# Side-chain changes in a nanobody directed at a bacterial THUMP domain

The target was the THUMP domain of a probable tRNA sulfurtransferase from Macrococcus caseolyticus: EEIMKRISKVFGVHSVSPVVKVEKNIDQIKSSAVKLARDIDAPGVTFKVDAKRSDKGFPYDTFALQQELGGEILSNIEHLTVDVKNPDYKLLVEIRSDAAYLYSRV

The starting binder was a 120-residue nanobody (VHH): QVQLVESGGGLVQAGGSLRLSCAASGFSAKIYKTAWYRQAPGKQRELVAAITINGYTYYADFVKGRFTISRGNAKNTVYLQMNSLSVEDTAVYYCATNTWDLRDGGGHYWGQGTQVTVSS

Computed backbone of the complex, before any changes:
Amino acid sequence: EEIMKRISKVFGVHSVSPVVKVEKNIDQIKSSAVKLARDIDAPGVTFKVDAKRSDKGFPYDTFALQQELGGEILSNIEHLTVDVKNPDYKLLVEIRSDAAYLYSRV
Amino acid sequence: QVQLVESGGGLVQAGGSLRLSCAASGFSAKIYKTAWYRQAPGKQRELVAAITINGYTYYADFVKGRFTISRGNAKNTVYLQMNSLSVEDTAVYYCATNTWDLRDGGGHYWGQGTQVTVSS
């Protein structure tokens, strides 16, 4: 029923969360990712993490970011599970020269 | 290869206690969360309790205060201590794990279940 409520609300709501801007610090990025995940957490809901970085100096590459953030979400969120092929939600992180940007989309 | 084995189920009188165990073996990817679910005949499978790799615990509202989930230090074993059992707790209890590794994918793995029957 919570999943059905979220599905029915997607009809009248855009598919992208507000973008969150945080410092380029892995701990703050992880905290922001968990907060975004909590907003979509419901029984049976699946997710994946996608990452890109235009700042090649950031110490975590895209693989490491996806691995670390996926693990952090699973470690702190009650219901969400991962589905890399057909997720219900994508959590995106982009590392730019000025900041890290996070958002979710359907 | 990967395996979750539940044990500790059985028949118990109302008001009694049981301790369920979930032993994990064969996992190469890190286990981030282990959870107990239950399913009574004709009902949907529902979360009972979960414990994460960081030690955080979550309990369904109907369970809070009666059950305790914990993890063994030296083993890949998770326990569910079930106290003050009532007939409404009768169900098959399943252990499930969440893993994550981009190289071989994430997974949500299930045990075969253990029956808990609470008699009045």
């Amino acid at each position: 029923e919570e999943i059905m409520k979220r599905i029915s609300k997607v009809f009248g709501v855009h598919s992208v969360s507000p973008v969150v801007k945080v410092e380029k610090n892995i701990d703050q990025i992880k905290s922001s990712a968990v907060k975004l995940a909590r907003d979509i957490d419901a029984p049976g809901v699946t997710f994946k993490v996608d990452a890109k970085r235009s700042d090649k100096g950031f110490p975590y590459d895209t693989f490491a970011l996806q691995q670390e953030l996926g693990g952090e979400i699973l470690s702190n969120i009650e219901h969400l599970t991962v589905d890399v092929k057909n997720p219900d939600y994508k959590l995106l992180v982009e590392i730019r020269s000025d900041a890290a940007y996070l958002y979710s989309r359907v | 290869q990967v395996q979750l084995v539940e044990s500790g189920g059985g028949l118990v009188q109302a008001g009694g206690s049981l301790r369920l165990s979930c032993a994990a073996s064969g996992f190469s990817a890190k286990i981030y969360k282990t959870a107990w679910y239950r399913q009574a005949p004709g009902k949907q499978r529902e979360l009972v309790a979960a414990i994460t790799i960081n030690g955080y615990t979550y309990y369904a509202d109907f369970v809070k205060g009666r059950f305790t989930i914990s993890r063994g230090n030296a083993k890949n074993t998770v326990y569910l201590q079930m106290n003050s059992l009532s007939v409404e707790d009768t169900a098959v209890y399943y252990c499930a794990t969440n893993t994550w590794d981009l190289r071989d994918g994430g997974g949500h793995y299930w045990g075969q279940g253990t029956q808990v029957t609470v008699s009045s």

The site comprised a helical stretch of the target, from F63 to N76, and the following loop, from I77 to V84. Target G70 and G71, lacking side chains, left an exposed patch of helix beside L74, while the loop offered backbone groups for hydrogen bonding. The nanobody's CDR1 lay across helix and loop, CDR2 met the helix end, and CDR3 reached from target F63 to V84. Framework residue L47 rested against target E78 and H79.

Residues are numbered sequentially along each chain, without an antibody numbering scheme. All structures and effects on binding were computed rather than measured, and reflect a model's assessment of the predicted interface. Each mutant was made from and compared with the baseline, the best design up to that point.

## 1. Y32->R and W100->S

The first mutant replaced two aromatic residues. Binder Y32 had lain against target G71 and L74, while W100 had spanned helix and loop and hydrogen-bonded to the backbone of target Q66 and Q67. The result was a predicted loss. The mutant could not be placed reliably, although removing so much nonpolar surface was a plausible cause.

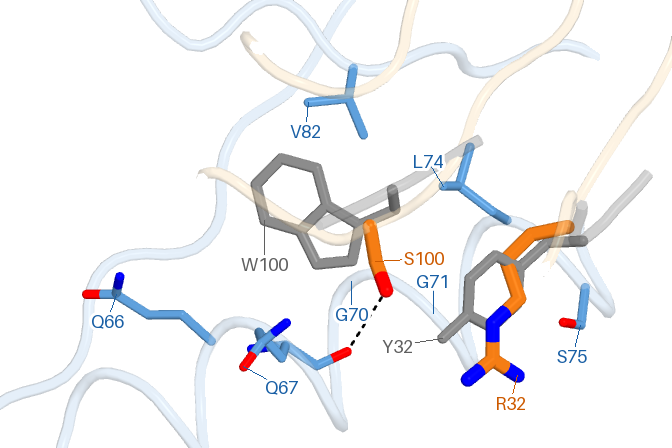
Y32->R and W100->S, with old side chains in gray, new ones in orange, and target residues including Q66, Q67 and L74 in blue. Only one of the repeated predictions is pictured each time, with dashes for its possible hydrogen bonds; the discussion ignores those that don't recur across predictions.

## 2. T52->N and N54->H

In CDR2, T52 had touched target S75 and hydrogen-bonded to its backbone, whereas N54 had only grazed target S75 and N76. Changing both brought a predicted loss. The binding geometry was uncertain, so the contacts could not show which change was responsible.

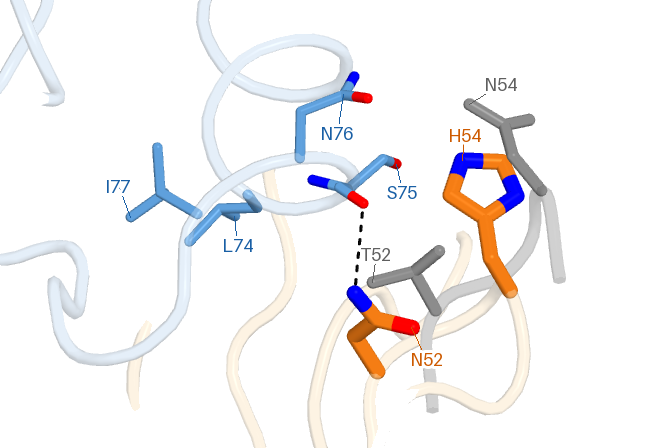
T52->N and N54->H beside target L74, S75, N76 and I77.

## 3. N54->L and D101->H

Both binder positions were peripheral, N54 lying near target S75 and N76, and D101 near target Q67. This mutant showed a predicted loss. No dependable model of its complex emerged, and the faint original contacts did not explain the result.

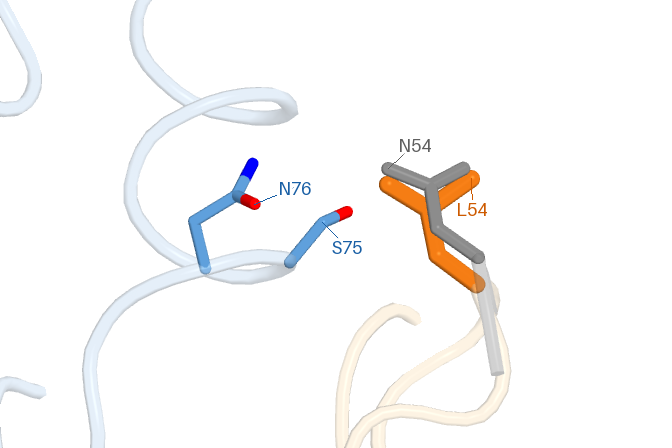
N54->L beside target S75 and N76.

## 4. Y32->L and L102->D

Leucine replaced the binder's ring over target G71 and L74, and aspartate replaced a leucine that had contacted target F63 and Q66. A loss was predicted, with no well-defined binding arrangement. A carboxylate would probably be a poor neighbour for a phenyl ring, but the smaller residue at binder position 32 could equally have mattered.

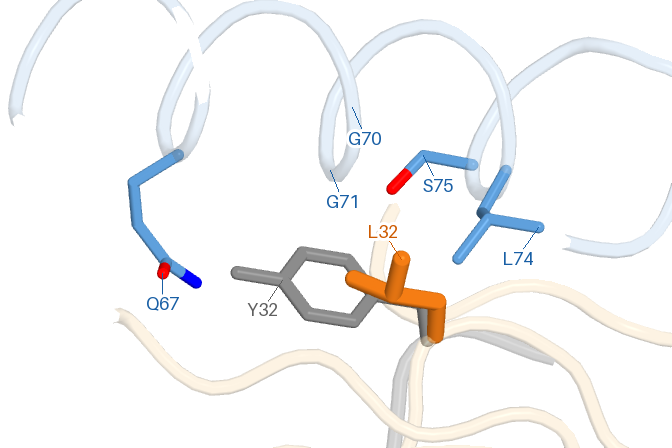
Y32->L, with the mutant laid onto the earlier design's pose, near target G70, G71 and L74.

## 5. Y32->E and T52->V

Binder Y32, over target G71 and L74, became acidic, and T52, bonded to the backbone of target S75, exchanged its hydroxyl for a methyl. The pair gave a predicted loss, leaving the starting design as the baseline. The new contacts were unresolved. On chemical grounds, glutamate seemed ill suited to a nonpolar patch, and valine's side chain could not hydrogen-bond.

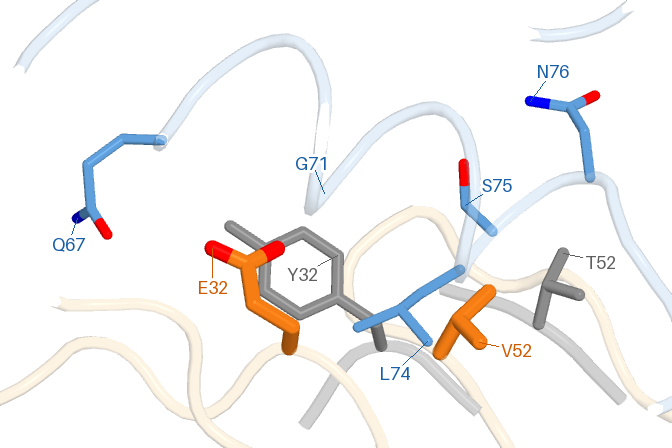
Y32->E and T52->V near target G71, L74 and S75.

## 6. Y58->T and N98->L

Binder Y58 had hydrogen-bonded to the backbone of target N76 and leaned on E78, while binder N98 had contacted target L74. Predicted binding was essentially unchanged, and neither change was kept. T58 still reached target E78, L98 only skimmed target L74, L80 and T81, and binder W100 lost its bond to the target Q66 backbone. The tyrosine's hydrogen bond therefore appeared dispensable, unless the changes offset each other.

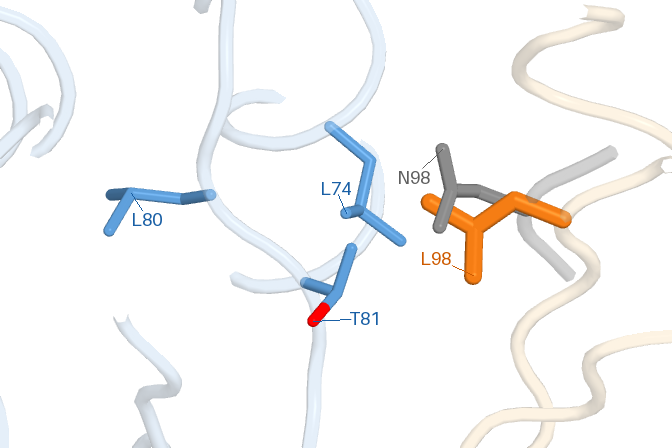
N98->L near target L74, L80 and T81.

## 7. Y58->F and N98->D

The same binder positions changed more conservatively. Y58 shed the hydroxyl that had bonded to the target N76 backbone, and N98, beside target L74, became an acid. A large predicted gain made this mutant the baseline.

F58 lay against target I77 and E78. D98 retained target L74, added T81 and hydrogen-bonded to the V82 backbone, while binder W100 gained contact with target V49. A carboxylate is a good acceptor for a backbone amide and may have secured the loop, though its contribution could not be separated from that of F58.

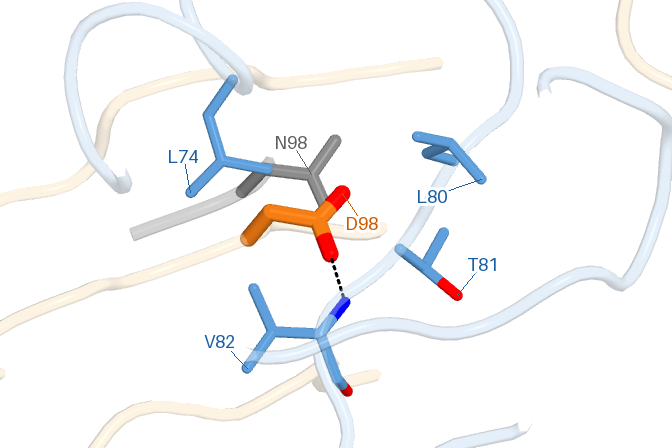
N98->D with target L74, L80, T81 and V82.

## 8. Y56->R and D104->T

Binder Y56 had rested on target N76, and binder D104 had no consistent partner. The mutant produced a predicted gain, and both changes were carried forward. R56 hydrogen-bonded to target N76, although it approached the like charge of target R38, and T104 brushed target V84. The new bond may have outweighed the repulsion, or removing a charge from CDR3 may have helped.

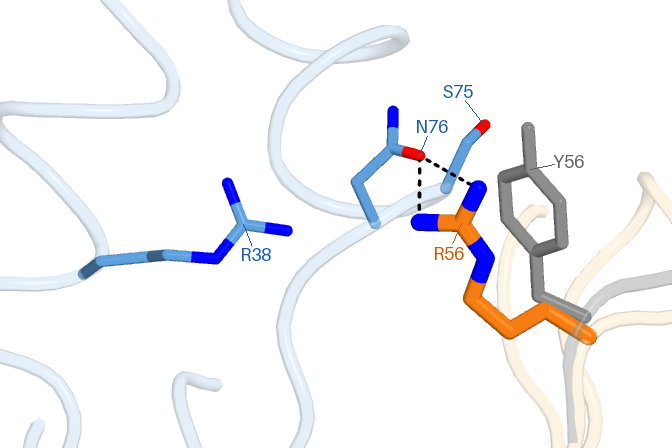
Y56->R with target R38, S75 and N76.

## 9. R56->L and L102->Y

Binder R56 had bonded to target N76 close to R38. Binder L102 had contacted target F63 and Q67, bonding to the latter through its own backbone. A predicted gain followed, and this mutant became the baseline.

L56 settled against target N76 without the charge conflict, and Y102 preserved the leucine's contacts. Binder W100 gained target V84 and a bond to the Q67 backbone but left K48, while binder D98 lost target L74 and its bond to V82. Relief of repulsion and a larger ring beside target F63 were both plausible contributors.

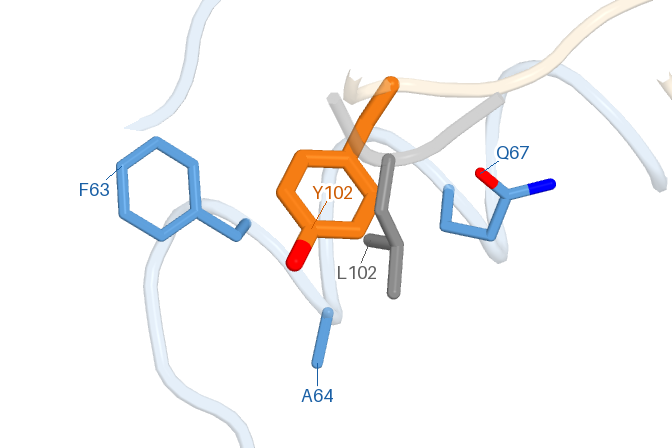
L102->Y beside target F63, A64 and Q67.

## 10. N54->Y and D101->H

Binder N54 had made only glancing contact with target S75 and N76, as had binder D101 with target Q67. Neither a gain nor a loss was predicted, and the baseline stood. Y54 contacted target E72, S75 and N76 and hydrogen-bonded to E72, while H101 remained marginal. The added contacts brought no evident benefit, perhaps because polar groups at the rim were already well served by water.

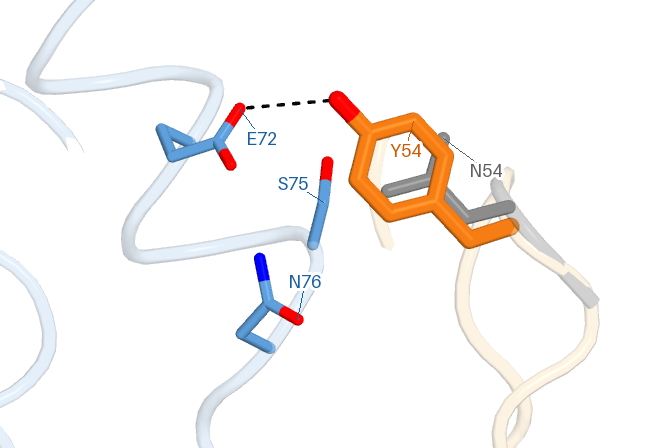
N54->Y with target E72, S75 and N76.

## 11. Y32->Q and N54->H

In this baseline, binder Y32 covered target G71 and L74 and also hydrogen-bonded to Q67, while binder N54 sat at the edge of target S75 and N76. The predicted loss was large. Q32 kept the nonpolar partners but bonded to target S75 instead, and H54 also touched S75. A flexible amide probably covered the flat helix surface less well than a ring, although H54 may have shared the cost.

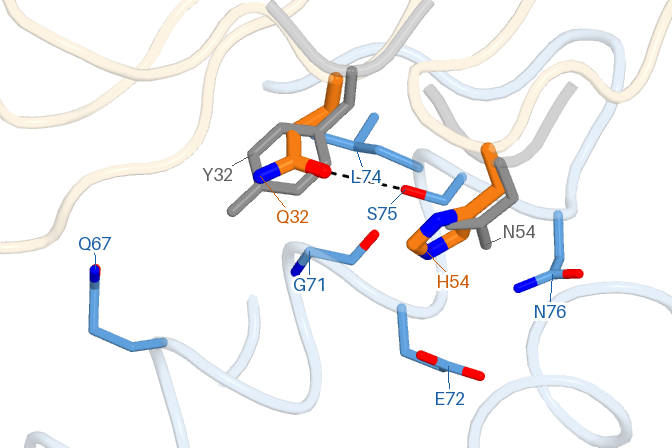
Y32->Q and N54->H near target Q67, G71, L74 and S75.

## 12. W100->M and H108->N

Binder W100 had bridged target Q66, Q67 and G70 to V82 and V84, bonding to the helix backbone, and binder H108 had lain on target T81. Their replacement led to a predicted loss. M100 held part of the footprint, but its side chain could not donate a hydrogen bond, and N108 scarcely reached T81. Binder Y102 shifted from target F63 and Q67 towards V49, suggesting that the indole had also helped to organize CDR3.

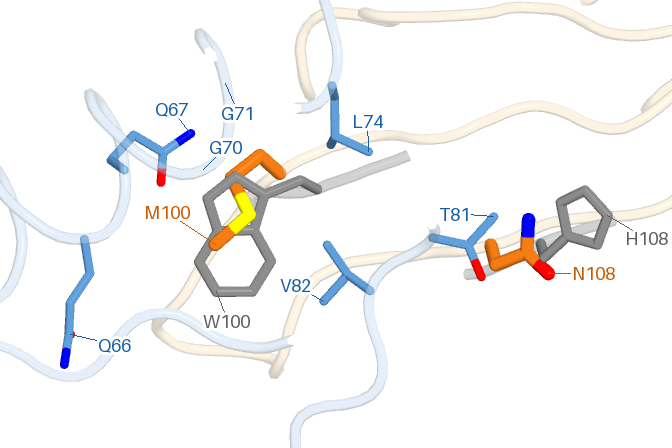
W100->M and H108->N near target Q66, Q67, G70, T81 and V82.

## 13. K33->Q and H108->Y

Binder K33 had hydrogen-bonded to the backbone of target I77, E78 and L80, and binder H108 had contacted target T81. This combination incurred a large predicted loss. Q33 bonded to the backbone of target L74 and I77 but no longer reached E78 or L80, whereas Y108 stayed on T81. Lysine's charged amine probably suited the loop's carbonyls better than a neutral amide, although the change was not tested alone.

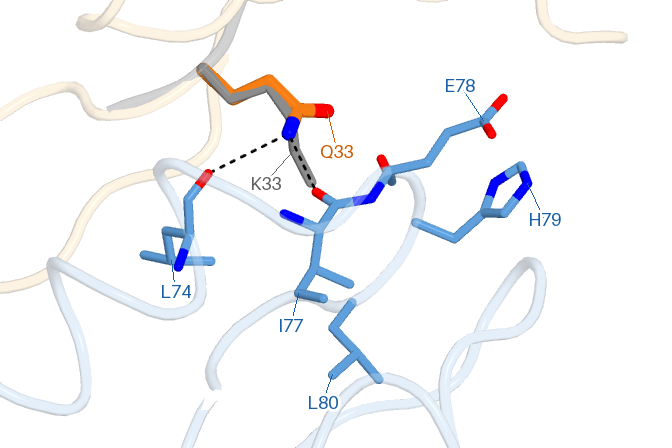
K33->Q with target L74, I77, E78, H79 and L80.

## 14. Y32->D and H108->L

Aspartate replaced the binder tyrosine that engaged target Q67, G71 and L74, and leucine replaced the histidine on target T81. A large loss was predicted. D32 retained only target L74, while L108 still met T81. Binder W100 and Y102 lost hydrogen bonds to target Q67, although binder D98 regained its bond to target V82. The short acid probably left the helix poorly covered and put charge beside a nonpolar residue.

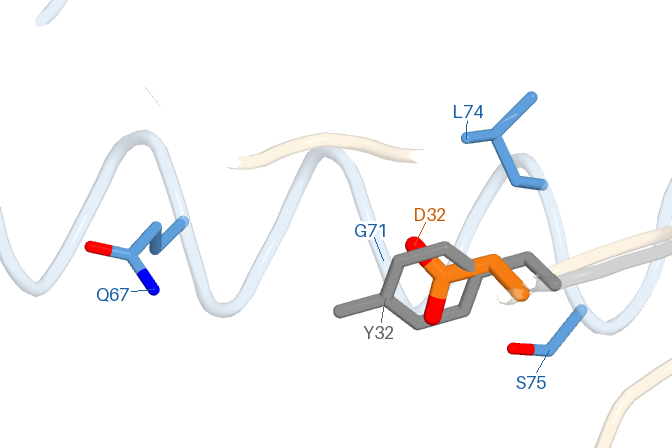
Y32->D near target Q67, G71, L74 and S75.

## 15. F58->Y and H108->A

Binder F58, against target I77 and E78, reverted to tyrosine, and H108, against target T81, was shortened to alanine. The outcome was a large predicted loss. Y58 restored the bond to the target N76 backbone, but A108 made no lasting contact. Binder L47 also lost target E78, and binder Y32 its bond to target Q67. Uncovering T81 could explain the loss, as could a shift in fit caused by the hydroxyl.

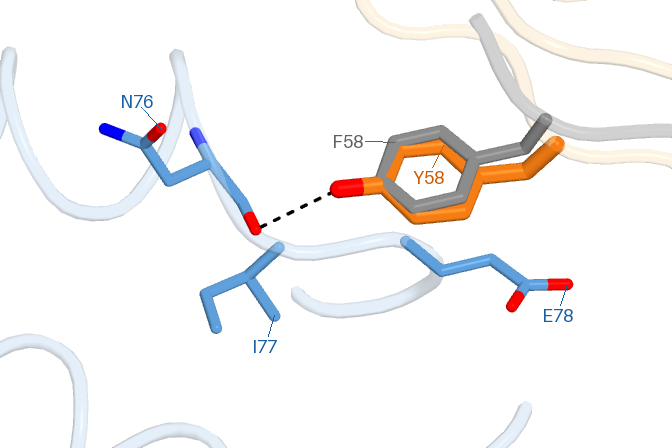
F58->Y beside target N76, I77 and E78.

## 16. G106->W

This single change placed an indole at a CDR3 glycine that had only brushed target V82. It yielded a predicted gain and entered the baseline.

W106 contacted target Q67, G70, G71, L74 and V82 and hydrogen-bonded to the Q66 backbone. It partly displaced binder W100, which gave up target G70 and its bonds to the helix backbone. Binder K33 and D98 both gained target L74, and D98 again bonded to the V82 backbone. The broad ring probably suited the space above the target's glycines, where it could join helix to loop.

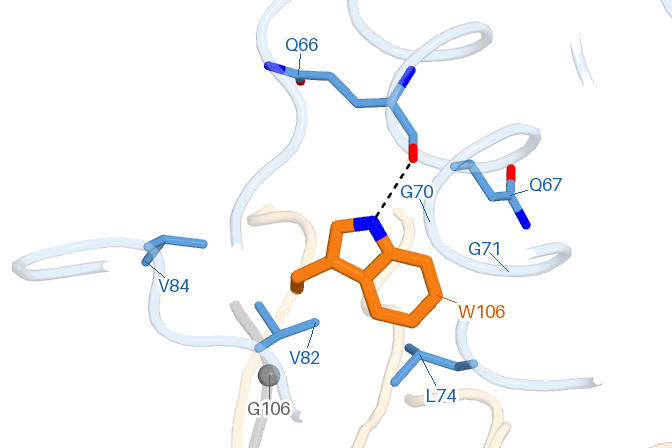
G106->W with target Q66, Q67, G70, G71, L74 and V82.

## 17. D98->L and W106->E

Binder D98 had touched target L74 and T81 and bonded to the V82 backbone, while binder W106 had covered the glycine patch. Together the changes caused a large predicted loss. L98 kept only target L74, and E106 turned to target T81 and V82, bonding to the latter's backbone. Binder W100 returned to target G70 and L74, while binder K33 lost its bond to target L80. These rearrangements apparently could not replace the indole and aspartate together.

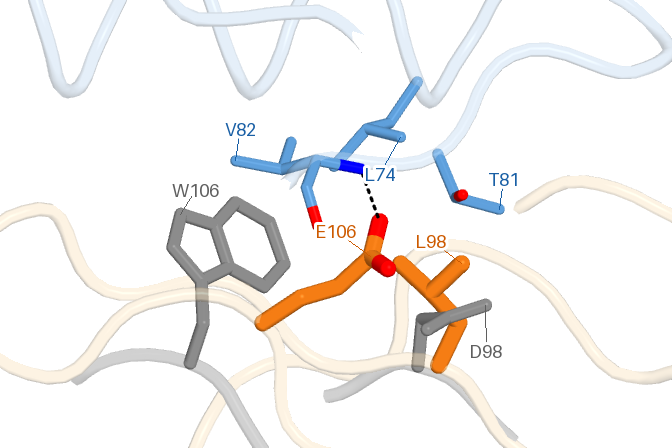
D98->L and W106->E, with the old binder laid onto the new pose, near target L74, T81 and V82.

## 18. L56->K and H108->D

Charged residues replaced binder L56, which had rested on target N76, and H108, which had rested on target T81. The mutant suffered a large predicted loss. K56 made only faint contact with target S75 and N76, and D108 moved against target V82, close to the acidic D83. Binder T52 also lost its bond to target S75. Repulsion from D83 and a loosened CDR2 were both likely causes.

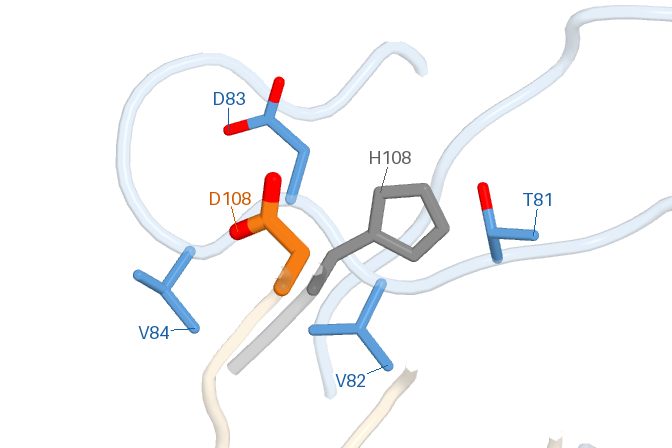
H108->D with target T81, V82, D83 and V84.

## 19. Y102->I and W106->I

Isoleucine replaced both binder Y102, by now only lightly touching target F63, and W106, which lay over the glycine patch. The prediction was a loss, so the baseline was retained. I102 contacted target F63, Q66 and Q67, but I106 reached only target V82 and V84. Although binder W100 recovered its bond to the target Q66 backbone, the short, branched I106 probably could not substitute for the indole on the helix.

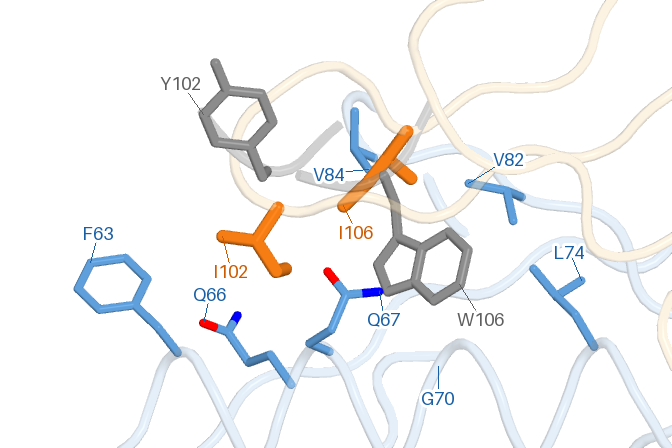
Y102->I and W106->I near target F63, Q66, Q67, V82 and V84.

## The resulting design and the preferences of the site

Mutant 16 was the best design overall, with a large predicted gain over the start. It carried Y56->L, Y58->F, N98->D, L102->Y, D104->T and G106->W.

Its sequence was: QVQLVESGGGLVQAGGSLRLSCAASGFSAKIYKTAWYRQAPGKQRELVAAITINGLTFYADFVKGRFTISRGNAKNTVYLQMNSLSVEDTAVYYCATDTWDYRTGWGHYWGQGTQVTVSS

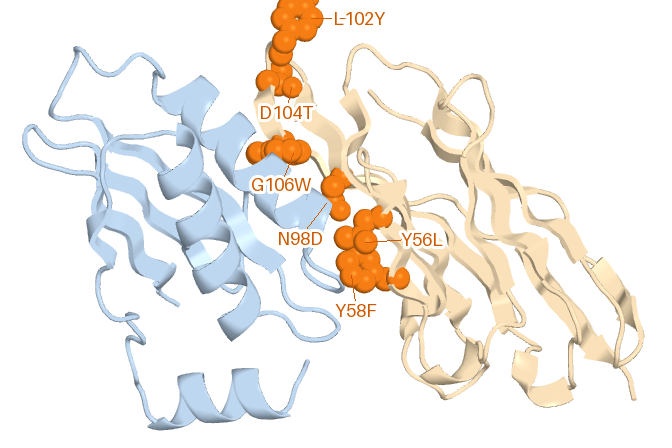
The whole final complex, with the target in pale blue, the binder in pale orange, and side chains that differ from the start as orange spheres.

The predictions favored aromatic cover for the target helix: binder Y32 over target G71 and L74, binder W106 across the glycine patch, and binder W100 beside target F63, Q66 and Q67. Only the change to W106 was tested alone, so the other preferences were inferred from pairs. Along the target loop, they favored polar partners for the backbone, with binder K33 as a donor and D98 as an acceptor, flanked by F58 on target I77 and E78 and H108 on target T81. At the helix end, the preferred design kept the small hydroxyl-bearing T52 and the uncharged L56, while extra contacts from binder position 54 showed no predicted benefit.

The predictions argued against smaller or charged replacements for binder Y32, W100 and W106, and against exchanging K33 for a neutral amide. Every mutant lacking H108 also showed a predicted loss, which favored keeping that histidine and, in particular, avoiding an acid next to target D83.